Researcher: The target is a MafI family immunity protein from Actinomycetes, with the sequence: MEPDYFMWVAAELRELASRLRGRLSDSAERLVEEYVSVNELGLALESLVDALAEAEQPVSADERATMLALANPMGLQDEVTRALAFCPLP

The starting design is a 66-residue minibinder: SSERERERRGYALIRVLRKYGRVLVAAVEARESGDEQTYRKLERLIDFLKDAIEAAEREFERAARQ

The two are predicted to dock like this:
């Protein structure tokens, strides 16, 4: 895996978590960062979408597209799609 | 509906169990490589996930009785 790709995914996950701040609890935000800090980017993405699904938070079409673009190279498209089914559109 | 809630809780339990398994593998890898700092972080994640599994099991059982 190229270092630029890995760094780009981590940056995208941190930016996504920042955008979702009002929809994620403080503990959910910390958990996502803990997974990123141990290079478990797939677990970070799963943890982020699971937190949104558990709280049934609204997730926009653009946000879904971003999450799925991150999920696909990591083989998580089905997992993310399943979790997002519990999130309404805004 | 109670059926949709049962499905939701079932998927939540499956997801937390998958995370637990992945973190266990990561912890073994960190220990084998001598990465003590990462291993300690993963140990805390393992402890958190054990509690999260118990909570998810309780929610699943509650939904299954509806």
């Amino acid at each position: 895996m190229e270092p630029d790709y890995f760094m780009w995914v981590a940056a995208e996950l941190r930016e996504l978590a920042s955008r979702l701040r009002g929809r994620l609890s403080d503990s959910a935000e910390r958990l996502v960062e803990e997974y990123v800090s141990v290079n478990e980017l797939g677990l970070a993405l799963e943890s982020l979408v699971d937190a949104l699904a558990e709280a049934e938070q609204p997730v926009s079409a653009d946000e879904r597209a971003t999450m799925l673009a991150l999920a696909n190279p990591m083989g998580l498209q089905d997992e993310v799609t399943r979790a997002l089914a519990f999130c309404p559109l805004p | 509906s109670s059926e949709r809630e049962r499905e939701r809780r079932g998927y939540a339990l499956i997801r937390v169990l998958r995370k637990y398994g992945r973190v266990l593998v990561a912890a073994v890898e960190a220990r084998e490589s001598g990465d003590e700092q990462t291993y300690r972080k993963l140990e805390r994640l393992i402890d958190f996930l054990k509690d999260a599994i118990e909570a998810a099991e309780r929610e699943f059982e509650r939904a299954a009785r509806q």

All structures and binding outcomes here are computed predictions, not measurements.

The first candidate combines the binder mutations K19->Y and L45->F. K19 forms a salt bridge with target D50 and rests against L43 and E46, while L45 touches target Y35. What happens?

Modeller: Predicted affinity falls sharply, and the starting design remains the running best. The binder cannot be placed reliably. Losing the salt bridge or crowding the interface with rings could be responsible.

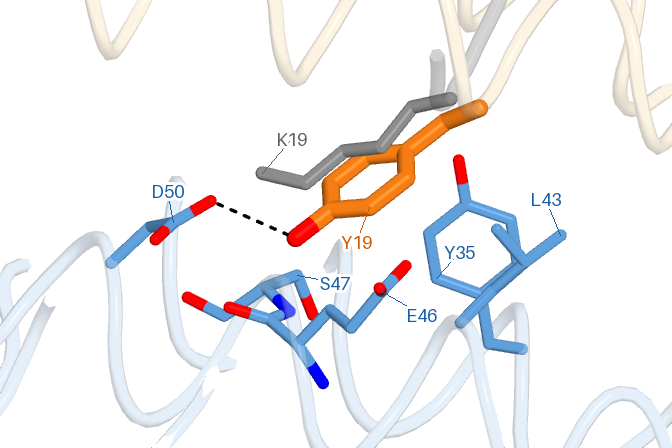
Binder K19->Y near target Y35, L43, E46 and D50, with the old side chain gray, the new one orange and target residues blue. Each close-up shows one of several predicted models, with close polar atoms joined by dashes; the description keeps to bonds found in a majority of the models.

Researcher: Binder A26, in the first helix, only grazes target E40. What about A26->M?

Modeller: Predicted binding is greatly reduced, so alanine stays. No dependable bound arrangement emerges to show why.

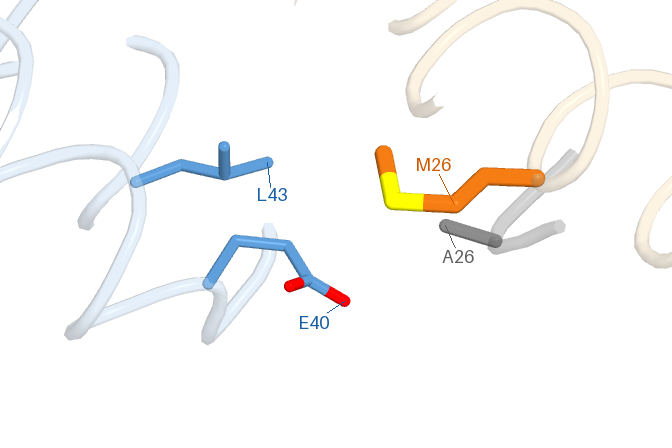
Binder A26->M beside target E40 and L43.

Researcher: And R18->K with L45->R? Binder R18 forms salt bridges with target E46 and E79, and L45 lies against target Y35.

Modeller: Predicted affinity is much lower, and neither mutation is kept. The binder's placement is uncertain. The shorter lysine may miss its partners, or a charge at position 45 may spoil a hydrophobic contact.

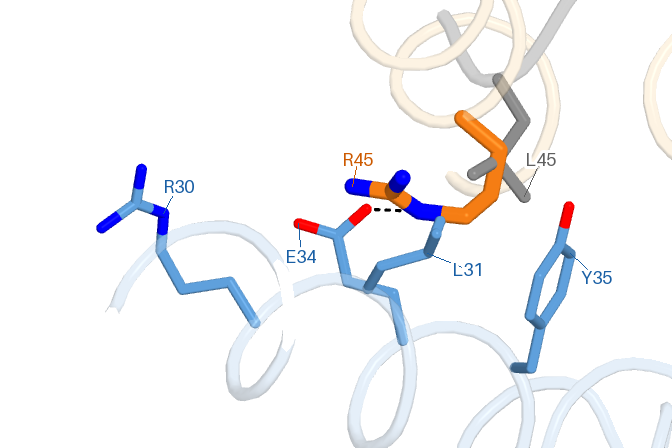
Binder L45->R near target R30, L31, E34 and Y35.

Researcher: What does A26->L do, where the binder's alanine just reaches target E40?

Modeller: Predicted affinity rises sharply, making this the running best. L26 packs against E40, while binder Y11 gains contact with target A83 and binder R15 pairs with target E46. Since methionine fares poorly here, leucine's compact, branched shape probably matters more than added hydrophobic bulk.

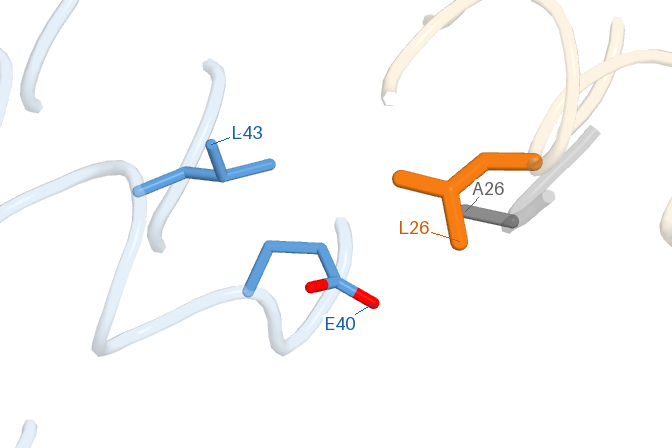
Binder A26->L beside target E40 and L43.

Researcher: Binder A56, in the second helix, has no stable contact with the target. How does A56->K fare?

Modeller: The modelled interface improves, and K56 joins L26 in the running best. The lysine forms a salt bridge with target E54, which binder A12 now touches too. A long, positive side chain apparently exploits an acid beyond alanine's reach.

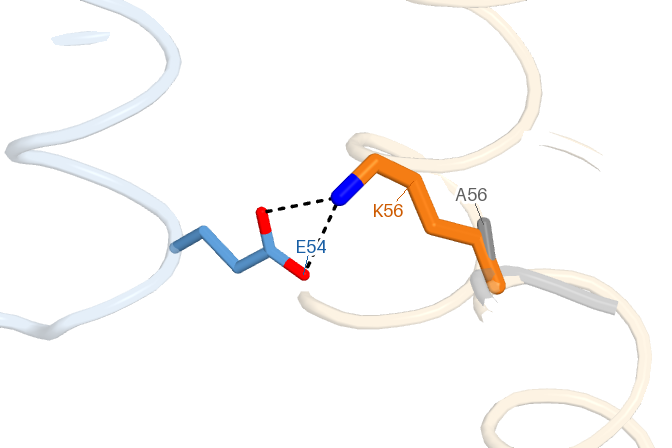
Binder A56->K beside target E54.

Researcher: Next is R8->Y with R22->E. Binder R8 pairs with target E56, hydrogen-bonds to the E54 backbone and touches F86. Binder R22 pairs with target E46 and lies against L43.

Modeller: Predicted affinity decreases steeply, so both arginines stay. There is no trustworthy model of the complex, but both mutations remove positive charge facing acids, and E22 may repel target E46.

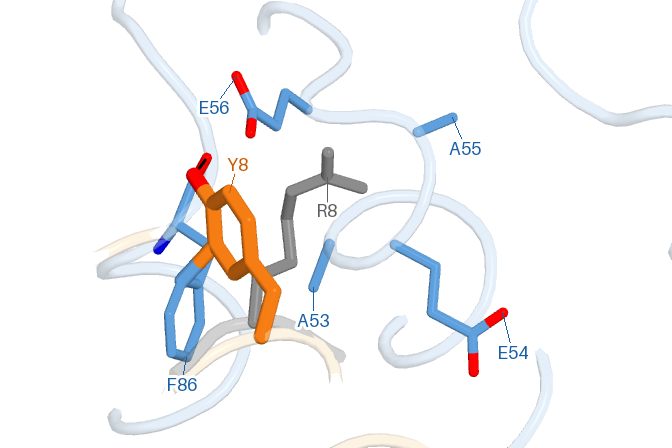
Binder R8->Y near target E54, E56 and F86.

Researcher: Suppose that same arginine takes R8->N, alongside Y11->L. Binder Y11 packs against target R82, A83 and F86, and hydrogen-bonds to D50 and the A83 backbone.

Modeller: Predicted binding is essentially unchanged, and the running best stands. N8 hydrogen-bonds to target E56 and the A53 backbone, while L11 retains only F86. Binder R9 and R15 each lose a salt bridge, but the new hydrogen bonds and a contact between binder R4 and target F86 may compensate.

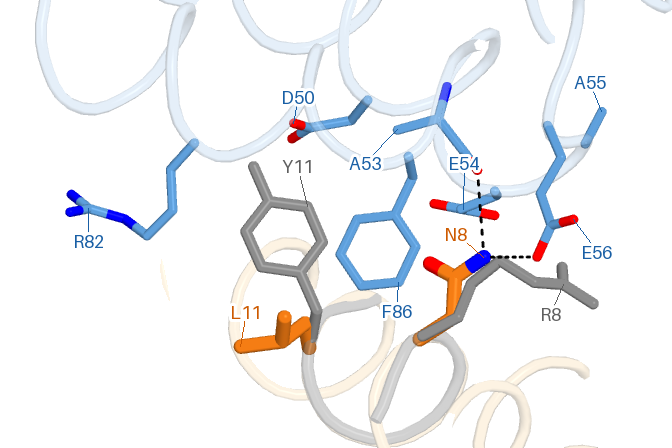
Binder R8->N and Y11->L near target D50, A53, E56, R82 and F86.

Researcher: What about K19->R with R62->E? Binder K19 now touches target L43 and S47 and pairs with D50. R62 makes no lasting target contact.

Modeller: Predicted affinity is lower, so the pair is dropped. R19 keeps those contacts and adds target Y35 and E46, although binder V23 loses Y35. E62 remains off the interface. Either the rearranged packing or extra negative charge against an acidic target could be the cost.

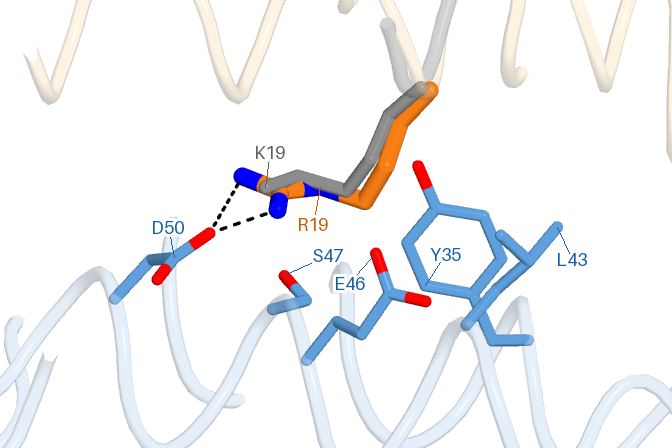
Binder K19->R near target Y35, L43, E46, S47 and D50.

Researcher: Consider Y11->F with F48->K. Binder Y11 still lies against target R82, A83 and F86 with its hydrogen bonds, and F48 touches target S27 and L31.

Modeller: Predicted affinity increases, and both mutations enter the running best. F11 preserves the ring's packing without the hydrogen bonds. K48 touches target L31 and forms a salt bridge with E34, despite the nearby positive R30. Binder R15 also gains a hydrogen bond to the target's E79 backbone. The new salt bridge may help, but neither mutation can be credited alone.

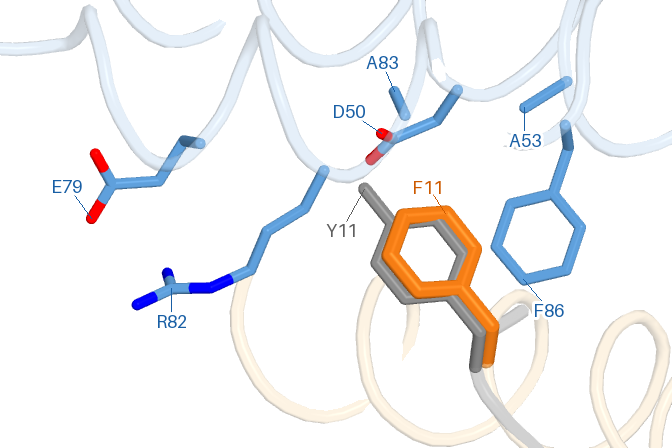
Binder Y11->F near target D50, R82, A83 and F86.

Researcher: How about F11->H with R22->K? The binder's F11 covers that same patch, and R22 still contacts target L43 and E46.

Modeller: The modelled interface deteriorates, and neither is kept. H11 makes no stable target contact, while K22 keeps L43 but loses the E46 salt bridge. The smaller, more polar histidine may suit the patch poorly, though either mutation could contribute.

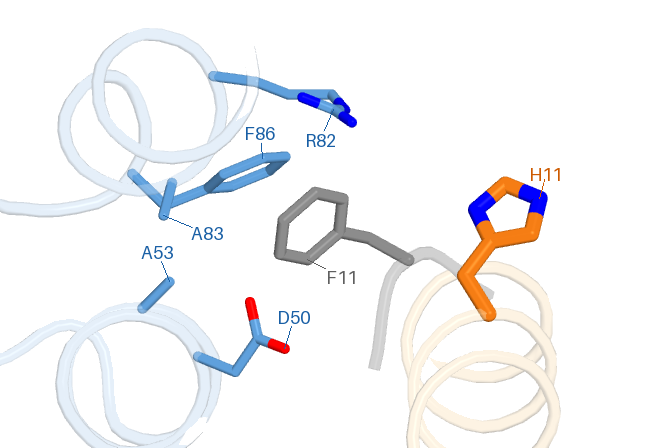
Binder F11->H near target R82, A83 and F86.

Researcher: What does K19->A do alone, given the binder lysine's contacts with target L43, S47 and D50?

Modeller: Predicted affinity falls a long way, so lysine stays. A19 merely brushes target Y35 and L43, and binder R22 switches from target E46 to E40. The position probably needs both length and positive charge to engage D50.

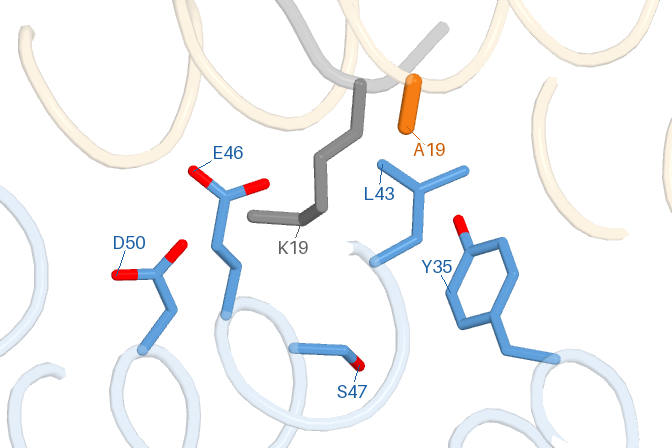
Binder K19->A near target Y35, L43, S47 and D50.

Researcher: And E7->W with K41->R? Binder E7 skims target F86, while K41 touches target V38 and hydrogen-bonds to the S37 backbone.

Modeller: Predicted binding is strongly reduced, and the running best stands. W7 finds no steady partner, and R41 keeps V38 without the hydrogen bond. Binder F11 also loses target A83 and F86. That disruption may explain the result, but it cannot be assigned to one mutation.

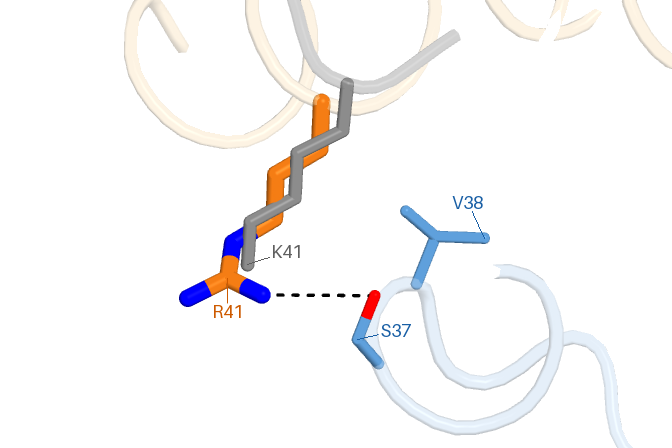
Binder K41->R beside target S37 and V38.

Researcher: Take R9->H with V28->E. Binder R9 pairs with target E54, and V28 has no regular target contact.

Modeller: Predicted affinity is about the same, and neither is carried forward. Neither new residue engages the target. R9's salt bridge seems dispensable, perhaps because binder K56 also pairs with E54.

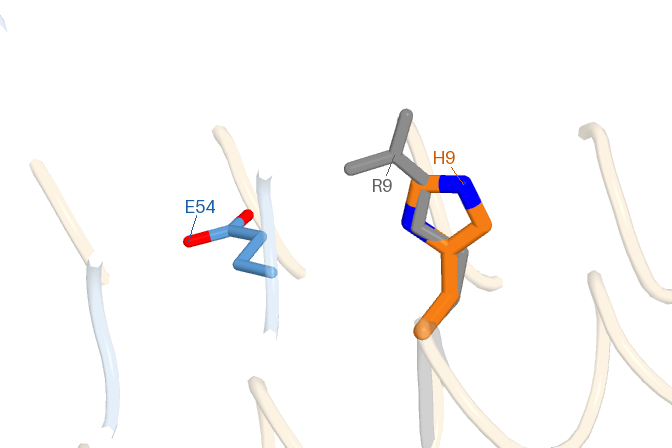
Binder R9->H beside target E54.

Researcher: What about K19->R by itself, replacing the binder lysine that meets target L43, S47 and D50?

Modeller: Predicted affinity holds roughly level, so K19 remains. Arginine keeps the D50 salt bridge and packs more widely, but binder R15 and R22 lose their bridges to target E46, possibly cancelling any gain. This hints that R62->E contributes to the earlier decrease, although the running best has changed since.

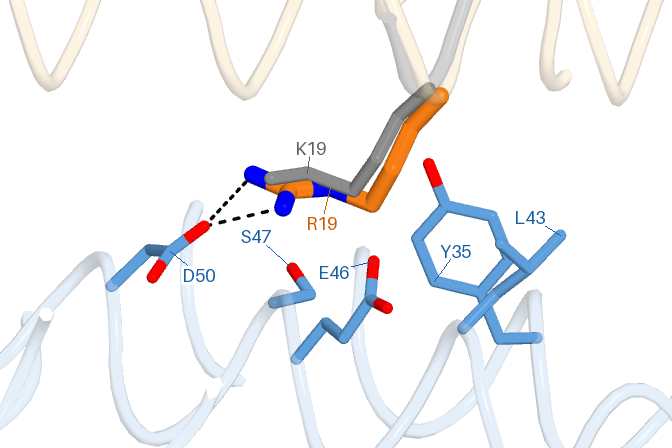
Binder K19->R among target Y35, L43, E46, S47 and D50.

Researcher: And R22->K alone, where the binder's arginine lies against target L43 and pairs with E46?

Modeller: Predicted binding is effectively unchanged, and R22 stays. K22 keeps both interactions, and binder R18 gains a salt bridge with target E79. Either positive residue seems adequate, which points to F11->H as the likely liability in the earlier pair.

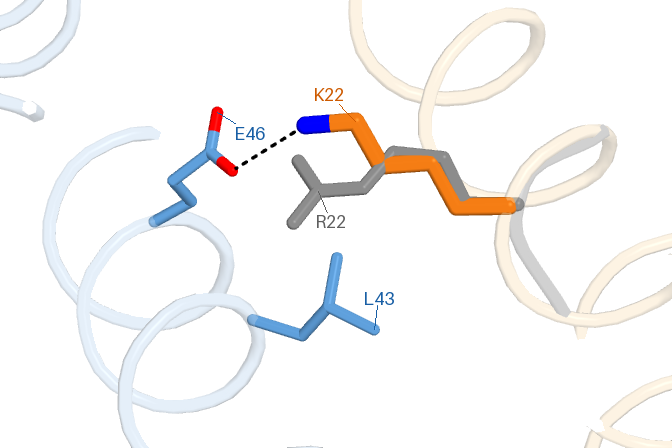
Binder R22->K beside target L43 and E46.

Researcher: How does F11->I fare, replacing the binder's ring against target R82, A83 and F86?

Modeller: The modelled interface deteriorates severely, so phenylalanine stays. I11 hardly reaches F86, binder R8 loses that residue, and binder R15 loses its bonds to target E46 and E79. Isoleucine branches close to the backbone and probably fits this patch badly. Leucine is tolerated alongside R8->N in an earlier design, so a ring may not be strictly required.

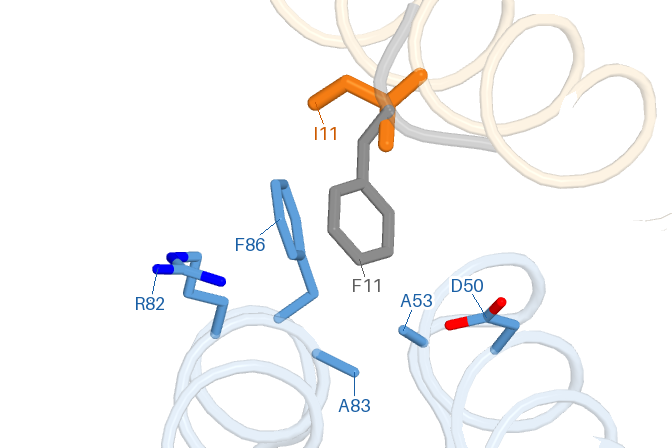
Binder F11->I near target R82, A83 and F86.

Researcher: Which design is best overall?

Modeller: The one carrying Y11->F, A26->L, F48->K and A56->K. Its predicted affinity is far higher than the starting design's, and its interface is modelled with confidence. Its sequence is: SSERERERRGFALIRVLRKYGRVLVLAVEARESGDEQTYRKLERLIDKLKDAIEAKEREFERAARQ

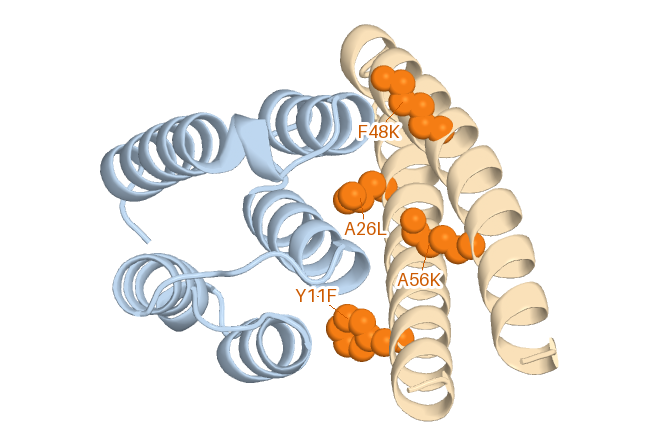
The whole final complex, with the target pale blue, the binder pale orange and side chains that differ from the start as orange spheres.

Researcher: What does this target want from a binder?

Modeller: The predictions favor long, positive side chains facing its acidic surface. On the binder's first helix, R8 meets target E56, R15 meets E46 and D50, K19 meets D50, and R22 meets E46. Lysine or arginine serves at 19 and 22, while R9 appears replaceable. On the second helix, K48 and K56 reach target E34 and E54.

They also favor specific shapes for packing: phenylalanine at binder position 11 against target R82, A83 and F86, and leucine at 26 against target E40. Binder V23, K41, L42 and L45 cover the area around target Y35 and V38.

They argue against alanine at 19, methionine at 26, and isoleucine or probably histidine at 11. Acids at 22 or 62 and replacements for L45 also look risky, although that evidence comes only from paired mutations.